The target is the addiction module toxin RelE from Bacteroidales.

Target sequence: MNLEFVPSDYFATELKKLAKRYRGLADDYEVFLDSLKENPLQGTEIAPNIRKIRMPITAKGRGKSGGARVITYNAIVAEQEGKIYLLLIYDKADASNVKMNVVKQIVKDLGL

Starting binder: MDEVIRLLEELLEKVEDPEERRIIKRLIRIAKRAREKGDKEKMERFRKYLRIHRKYPGIAARAVAAAQLGELGPEEEQ

Backbone model:
């Protein structure tokens, strides 16, 4: 089964902001996608088929700021499609948690 | 050096979304200027974008490329 990653427009917008802030973020994103391909069920399930996953940010250095968080919708189980939707990404330093109303709106906008 | 620009032009021929096409055209202009200046750092940034897009088709790698261009400032678009 070929696994496909489908970023939302929301994810792309926020990824752009992170890439402006942190040099080398494209490499971190590629490493994250490689990791997610190898383990599609990583992270914490925060709602049915929606997971929160840590993405390390090399430019932040080891440890304290916690990198970024990626919110995903896993369509492999939910819809029997080989897709993981990348719903949102945020810098852990900017937010302690994600608002579920925002996540649910993104899911609704994507027709999931 | 010309490989980056050739690959960007090939990508432009495949992409249908008007906004993505606009971004790719902008990337091509900046890549050509970087080639003229011998700016290897900018050319490496374009190679990273193309590598990710090739490896994971369908991702919005345009946002990552646009973010890399944002680090370069608006002046690089001329």
């Amino acid at each position: 089964m070929n696994l496909e990653f489908v970023p939302s427009d929301y994810f792309a917008t926020e990824l752009k902001k992170l890439a402006k802030r942190y040099r080398g973020l494209a490499d971190d994103y590629e490493v994250f996608l490689d990791s997610l391909k190898e383990n599609p069920l990583q992270g914490t399930e925060i709602a049915p088929n929606i997971r929160k996953i840590r993405m390390p940010i090399t430019a932040k250095g080891r440890g304290k700021s916690g990198g970024a968080r990626v919110i995903t919708y896993n369509a492999i189980v939910a819809e029997q499609e080989g897709k993981i939707y990348l719903l949102l990404i945020y810098d852990k330093a900017d937010a302690s948690n994600v608002k579920m109303n925002v996540v649910k709106q993104i899911v609704k906008d994507l027709g999931l | 050096m010309d490989e980056v620009i050739r690959l960007l032009e090939e990508l432009l021929e495949k992409v249908e979304d008007p906004e993505e096409r606009r971004i790719i055209k902008r990337l091509i202009r900046i890549a050509k200027r970087a080639r003229e200046k011998g700016d290897k750092e900018k050319m490496e940034r374009f190679r990273k974008y193309l590598r990710i897009h090739r490896k994971y088709p369908g991702i919005a790698a345009r946002a990552v490329a646009a973010a890399q261009l944002g680090e370069l400032g608006p002046e690089e678009e001329q």

Every structure and every effect on binding described here comes from a computational prediction, and none is measured.

Problem 1. How does the starting binder fare with R51→F + Y56→L + G70→P?

Solution. It ranks worse, so the start remains the incumbent, the best design so far. The binder gives up R51's salt bridges to target D27 and E30, along with Y56's packing on target F5 and L33 and hydrogen bonds to target D34. Proline may also strain helix 4. The variant cannot be placed reliably, and no single cause is isolated.

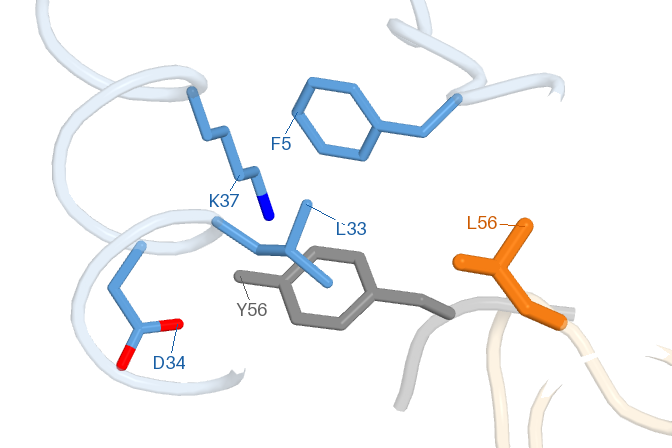
Y56→L on the earlier design's pose near target F5, L33 and D34, with the old side chain gray, the new one orange and target residues blue. Each close-up shows one of several predicted models, with close polar atoms joined by dashes; the text counts only contacts that most of the models share.

Problem 2. What follows from K55→R + Y56→I + A63→W?

Solution. The variant ranks worse, and its pose is uncertain. Arginine could in principle keep K55's salt bridges to target E30 and D34, but isoleucine lacks tyrosine's ring and hydroxyl, and tryptophan may crowd target A12, where binder A63 rests.

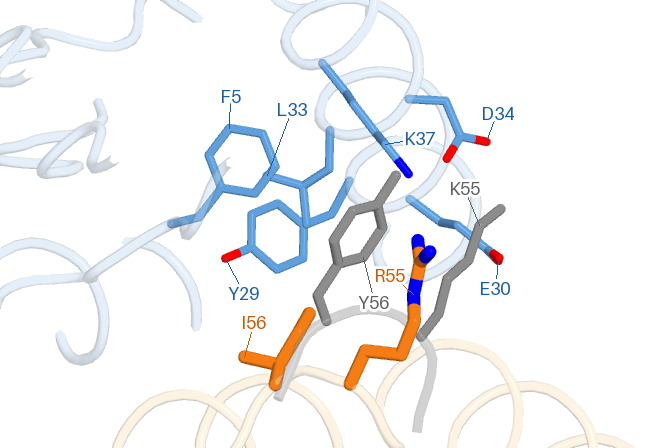
Y56→I and K55→R on the earlier pose, with target F5, E30, L33 and D34.

Problem 3. How does K48→A + I52→Y + G70→Y compare with the incumbent?

Solution. It ranks worse. Alanine cannot replace K48's salt bridge to target D27, while tyrosine may be too large for I52's place against target A26 and E30. Binder G70 only grazes target K20. Without a dependable pose, these explanations are tentative.

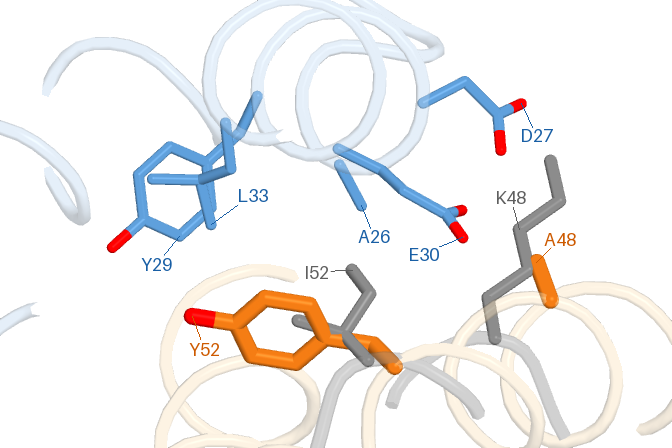
I52→Y and K48→A on the earlier pose, with target A26, D27 and E30.

Problem 4. What is the effect of K55→R + I59→Q + E71→L?

Solution. The ranking worsens, and no clear pose emerges. Polar glutamine probably suits the ring of target P7 less well than I59 does. Leucine also removes a negative charge near target K20 and R23, though E71 hardly reaches them. The effects cannot be separated.

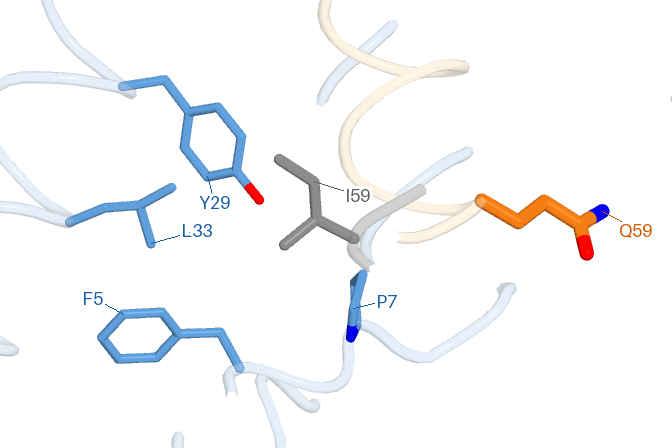
I59→Q on the earlier pose, with target F5, P7 and Y29.

Problem 5. Where does I52→K + A67→Q + E71→V rank?

Solution. Worse than the incumbent. Binder I52 lies against target A26 and E30, and binder A67 against target K16. Long polar replacements may spoil that packing, but the variant's placement is too uncertain to tell.

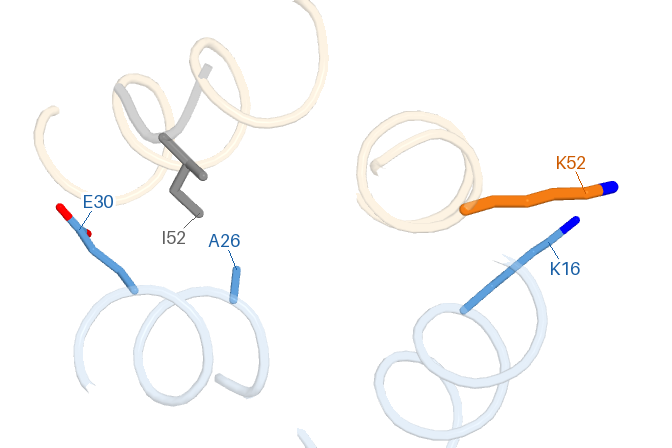
I52→K on the earlier pose, with target K16, A26 and E30.

Problem 6. What does Y56→N do alone?

Solution. The design ranks worse and has no reliable pose. This round isolates the tyrosine in the binder's loop between helices 3 and 4. Asparagine can form hydrogen bonds, but is probably too short to cover target F5 and L33 while also reaching D34.

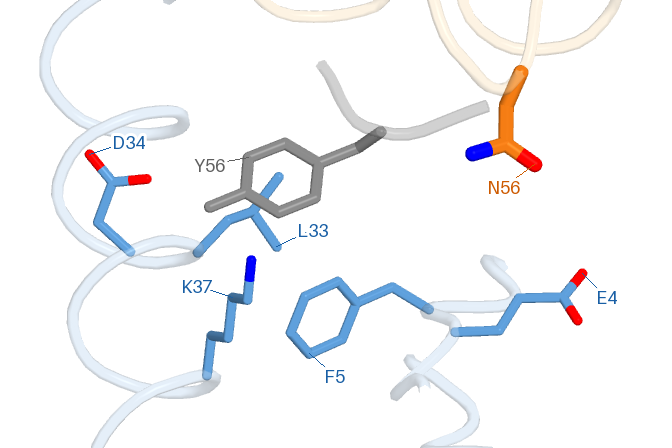
Y56→N on the earlier pose, with target F5, L33 and D34.

Problem 7. How does the binder respond to K48→Y?

Solution. It ranks worse. From helix 3, K48 both leans on target D27 and pairs with its charge. Neutral tyrosine cannot form that salt bridge, a plausible cause, although the new contacts are not reliably predicted.

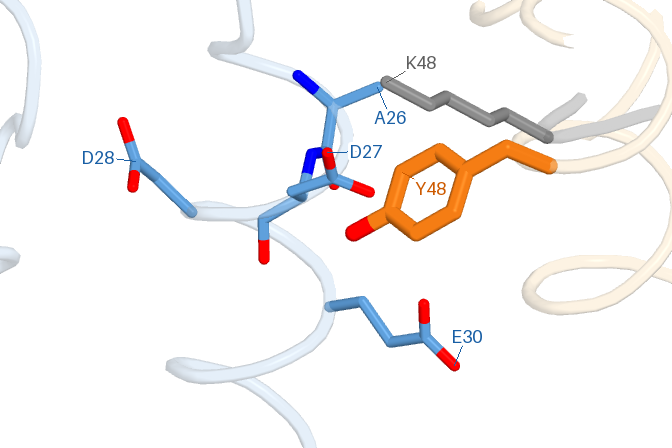
K48→Y on the earlier pose, with target A26, D27 and E30.

Problem 8. What comes of E71→N?

Solution. It ranks about the same and is not kept. E71 only brushes target A19, K20 and R23, and asparagine makes no lasting contact, so little seems to be at stake in this pose. Elsewhere, binder R51 loses its bridge to target D27, while binder Y49, A60 and Q68 gain contacts with target A26, A12 and A19, respectively.

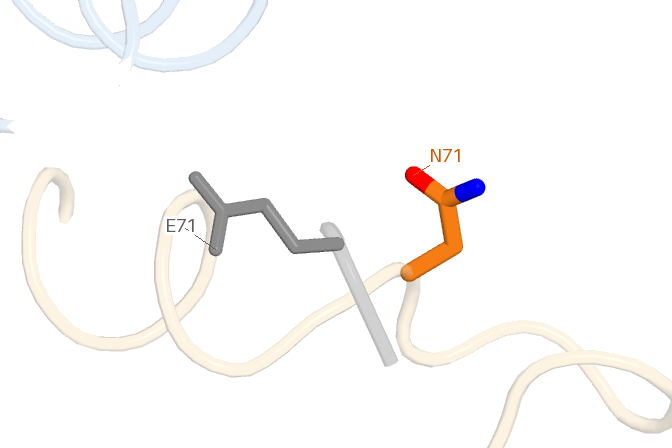
E71→N with the old binder laid onto the new pose, and no target residue near enough to draw.

Problem 9. How does V64→W fare?

Solution. It ranks better and becomes the incumbent. On helix 4, valine touches target L15, A26 and Y29. Tryptophan gives up L15, keeps the other two and adds a hydrogen bond to the backbone of target A26. A broad ring with an NH donor appears to suit this partly nonpolar patch.

Other contacts shift too. Binder E71 gains a hydrogen bond to the backbone of target G24, and binder A67 meets target A26. Against that, binder R51 loses its bridge to target D27, and binder R26 nears the like charge of target K16.

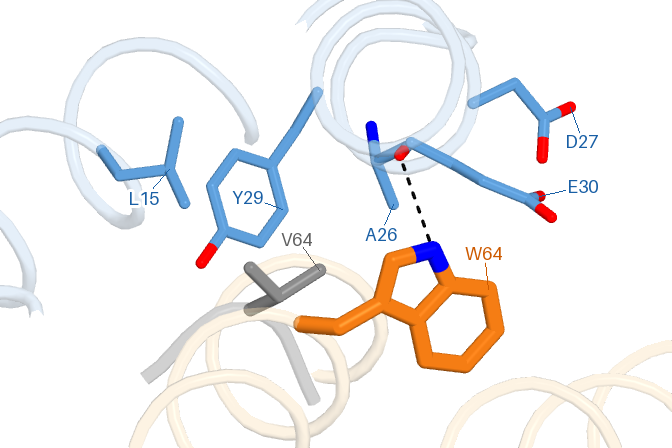
V64→W with target L15, A26 and Y29.

Problem 10. What happens with I52→M + I59→F + W64→V?

Solution. The result ranks worse, so W64 stays. Binder M52 lies against target Y29 and E30, and binder F59 keeps the contact with target P7. Valine regains target L15 but forfeits the hydrogen bond to target A26. Given round 9, that reversal is the likeliest cause.

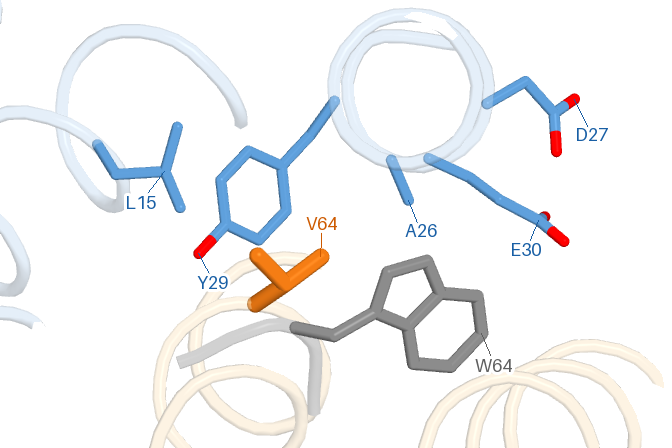
W64→V with target L15, A26 and Y29.

Problem 11. What happens with L27→F + I52→M + I59→F?

Solution. This design ranks far better, and all three substitutions pass into the new incumbent. Their partners are unchanged: binder M52 meets target E30, binder F59 meets target P7, and position 27, on helix 2, has no stable target contact. Two like-charge approaches disappear, binder R26 to target K16 and binder R45 to target R23.

Aromatic rings often stack well on proline, and F27 might adjust the binder's own packing, but the contacts do not fully explain so large a gain. No one substitution can take the credit.

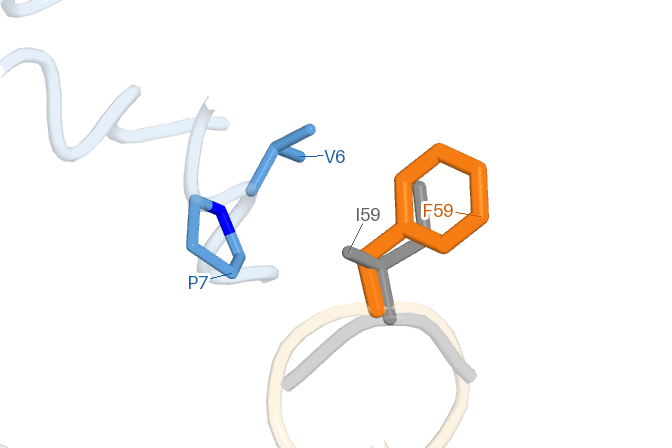
I59→F with target V6 and P7.

Problem 12. How does K48→R + A60→W + E71→N compare?

Solution. It ranks far worse, with no trustworthy pose. In the incumbent, binder A60 sits against target F5 and its backbone hydrogen-bonds to target Y29, probably leaving little room for tryptophan. Binder E71 now hydrogen-bonds to the backbone of target G24, L25 and A26, so a substitution that was neutral in round 8 need not be here. Arginine may also alter K48's bridge to target D27.

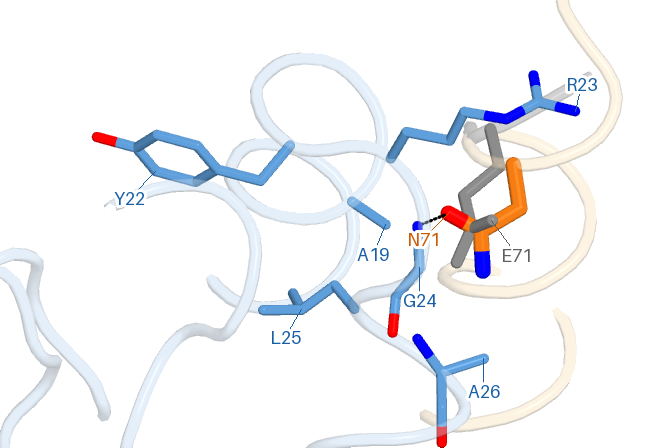
E71→N with target A19, G24, L25 and A26.

Problem 13. What is the outcome of L7→E + Q68→F + L72→I?

Solution. The variant ranks worse. Binder positions 7 and 72 make no steady contact before or after, and 68 only skims target A26. Binder R45 gains a bridge to target D27, while binder E71 loses its hydrogen bond to target G24. The cost may be indirect, perhaps through the binder's fold.

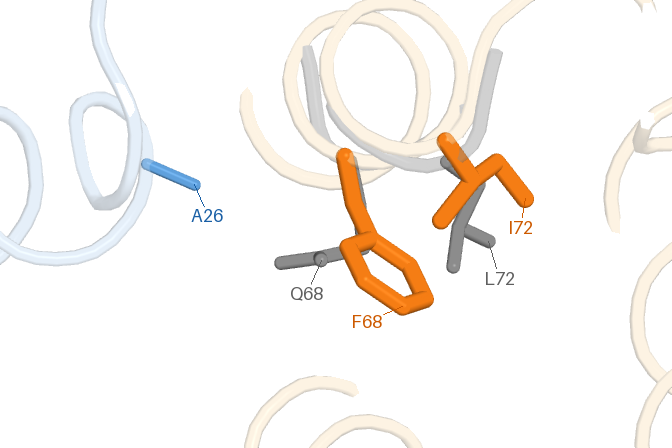
Q68→F and L72→I with target A26.

Problem 14. Where does Y56→R rank?

Solution. Far worse than the incumbent, and the complex is no longer predicted with confidence. Arginine might seem a good partner for target D34, but a flexible charged chain is probably a poor replacement for a ring lying on target F5 and L33.

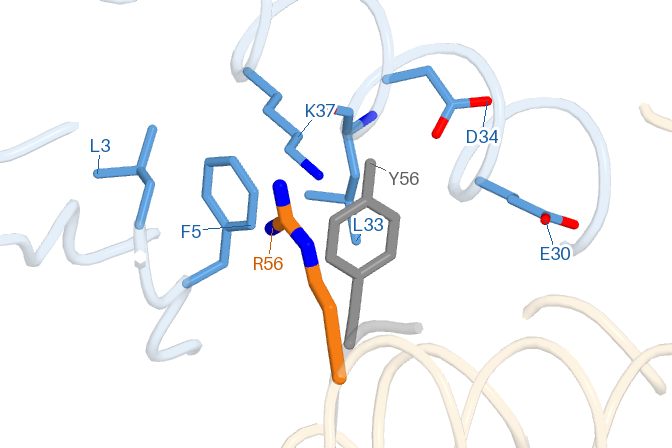
Y56→R on the earlier pose, with target F5, L33 and D34.

Problem 15. What does A60→M do?

Solution. It makes the design rank far worse. The pose is uncertain, but alanine's close approach to target F5 and Y29 suggests that a longer side chain holds helix 4 away from the surface.

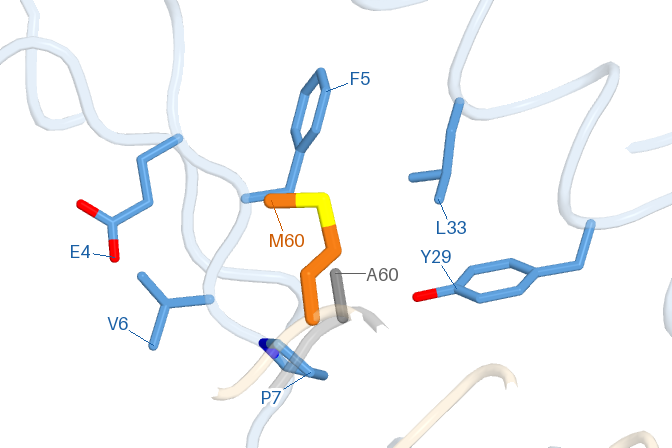
A60→M with target F5, P7 and Y29.

Problem 16. How does R62→H fare?

Solution. It ranks far worse. Arginine forms a salt bridge with target D9, whereas histidine, shorter and mostly uncharged, finds no steady partner. The bridges from binder K48 to target D27 and binder E77 to target K16 also vanish, suggesting that R62 helps position the wider interface.

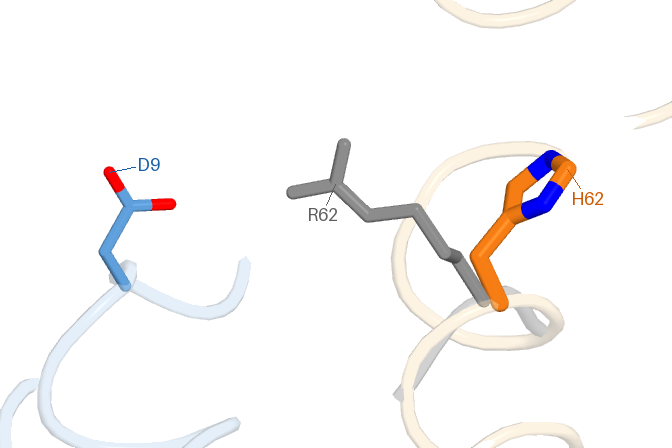
R62→H with target D9.

Problem 17. What follows from A63→I?

Solution. The design ranks far worse. Alanine touches target P7 and Y29; isoleucine reaches target P7, F11, A12 and L15 but leaves Y29, and binder R62 loses its bridge to target D9. The added bulk probably shifts helix 4, costing more than the broader packing returns.

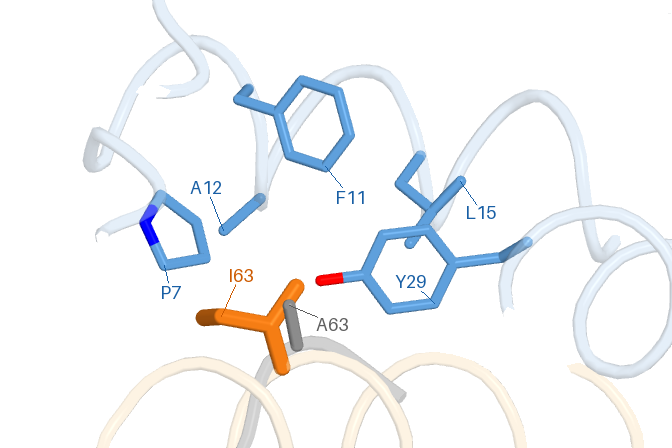
A63→I with target P7, F11, A12, L15 and Y29.

Problem 18. What is the effect of A60→V?

Solution. Valine ranks far worse than alanine. It nestles against target F5, P7 and Y29, and new contacts appear elsewhere, but the hydrogen bond from the binder's backbone to target Y29 is gone. Together with the methionine and tryptophan variants, this suggests that the site has little room for anything larger than alanine.

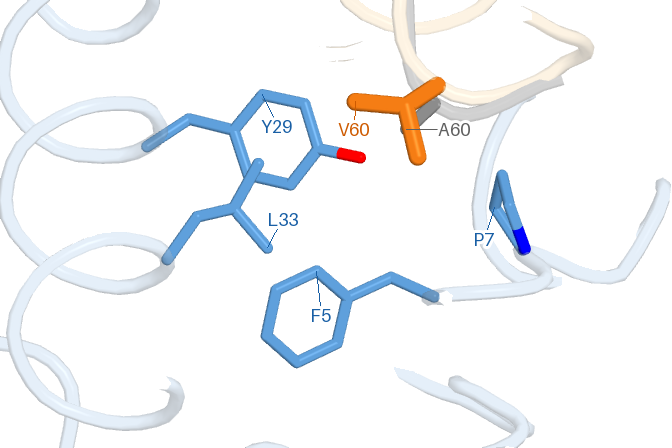
A60→V with target F5, P7, Y29 and L33.

Problem 19. How does R51→K + Y56→F + A67→Y compare?

Solution. It ranks far worse and cannot be placed with confidence. Lysine shortens the reach toward target E30, phenylalanine lacks a hydroxyl to offer target D34, and tyrosine may crowd target L15, where binder A67 rests. Any of these could contribute.

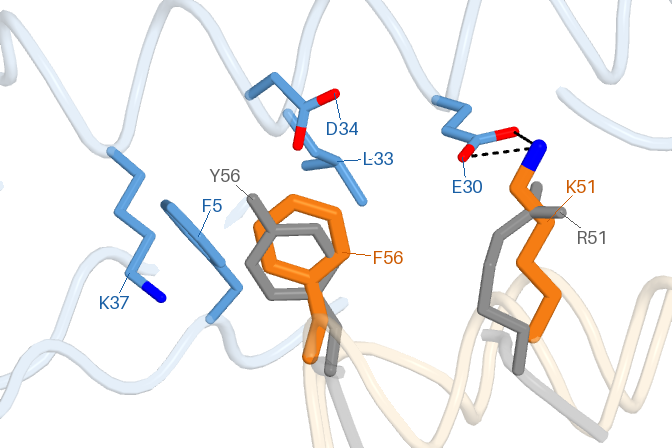
Y56→F and R51→K with target F5, E30, L33 and D34.

The best design overall is the incumbent from round 11, which carries L27→F + I52→M + I59→F + V64→W and ranks far better than the start.

Final binder: MDEVIRLLEELLEKVEDPEERRIIKRFIRIAKRAREKGDKEKMERFRKYLRMHRKYPGFAARAWAAAQLGELGPEEEQ

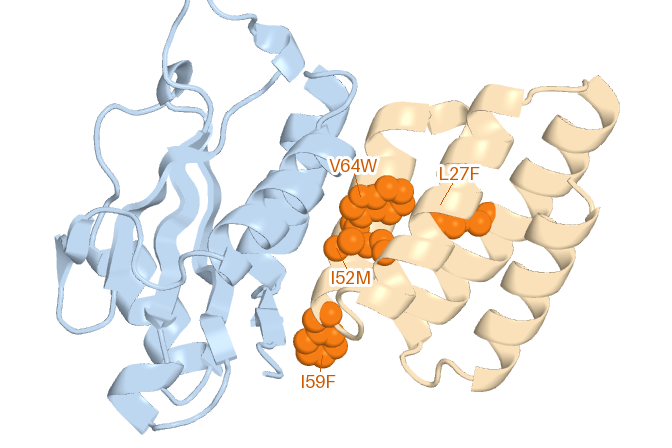
The final complex, with the target pale blue, the binder pale orange and the side chains that differ from the start as orange spheres.

The predictions favor a binder that sets aromatic side chains around a closely fitting helix. Binder position 56 prefers tyrosine, which covers target F5 and L33 while hydrogen-bonding to D34. Binder position 64 prefers tryptophan to valine against target A26 and Y29. Binder F59 on target P7 and binder M52 on target E30 are supported only as a group with binder F27. Binder positions 60 and 63 do best as alanine, and the same may hold for 67, which never changes alone.

Around this core, the modelled interface pairs binder K48, R51, K55 and R62 with the target's acidic D27, E30, D34 and D9, with the most direct evidence for lysine at 48 and arginine at 62. Binder E71 holds the target backbone from G24 to A26, and binder E77 pairs with target K16. For predicted binding, the things to avoid are replacing Y56, removing the charge at 48 or 62, and enlarging 60 or 63, even when the larger side chain touches more of the target.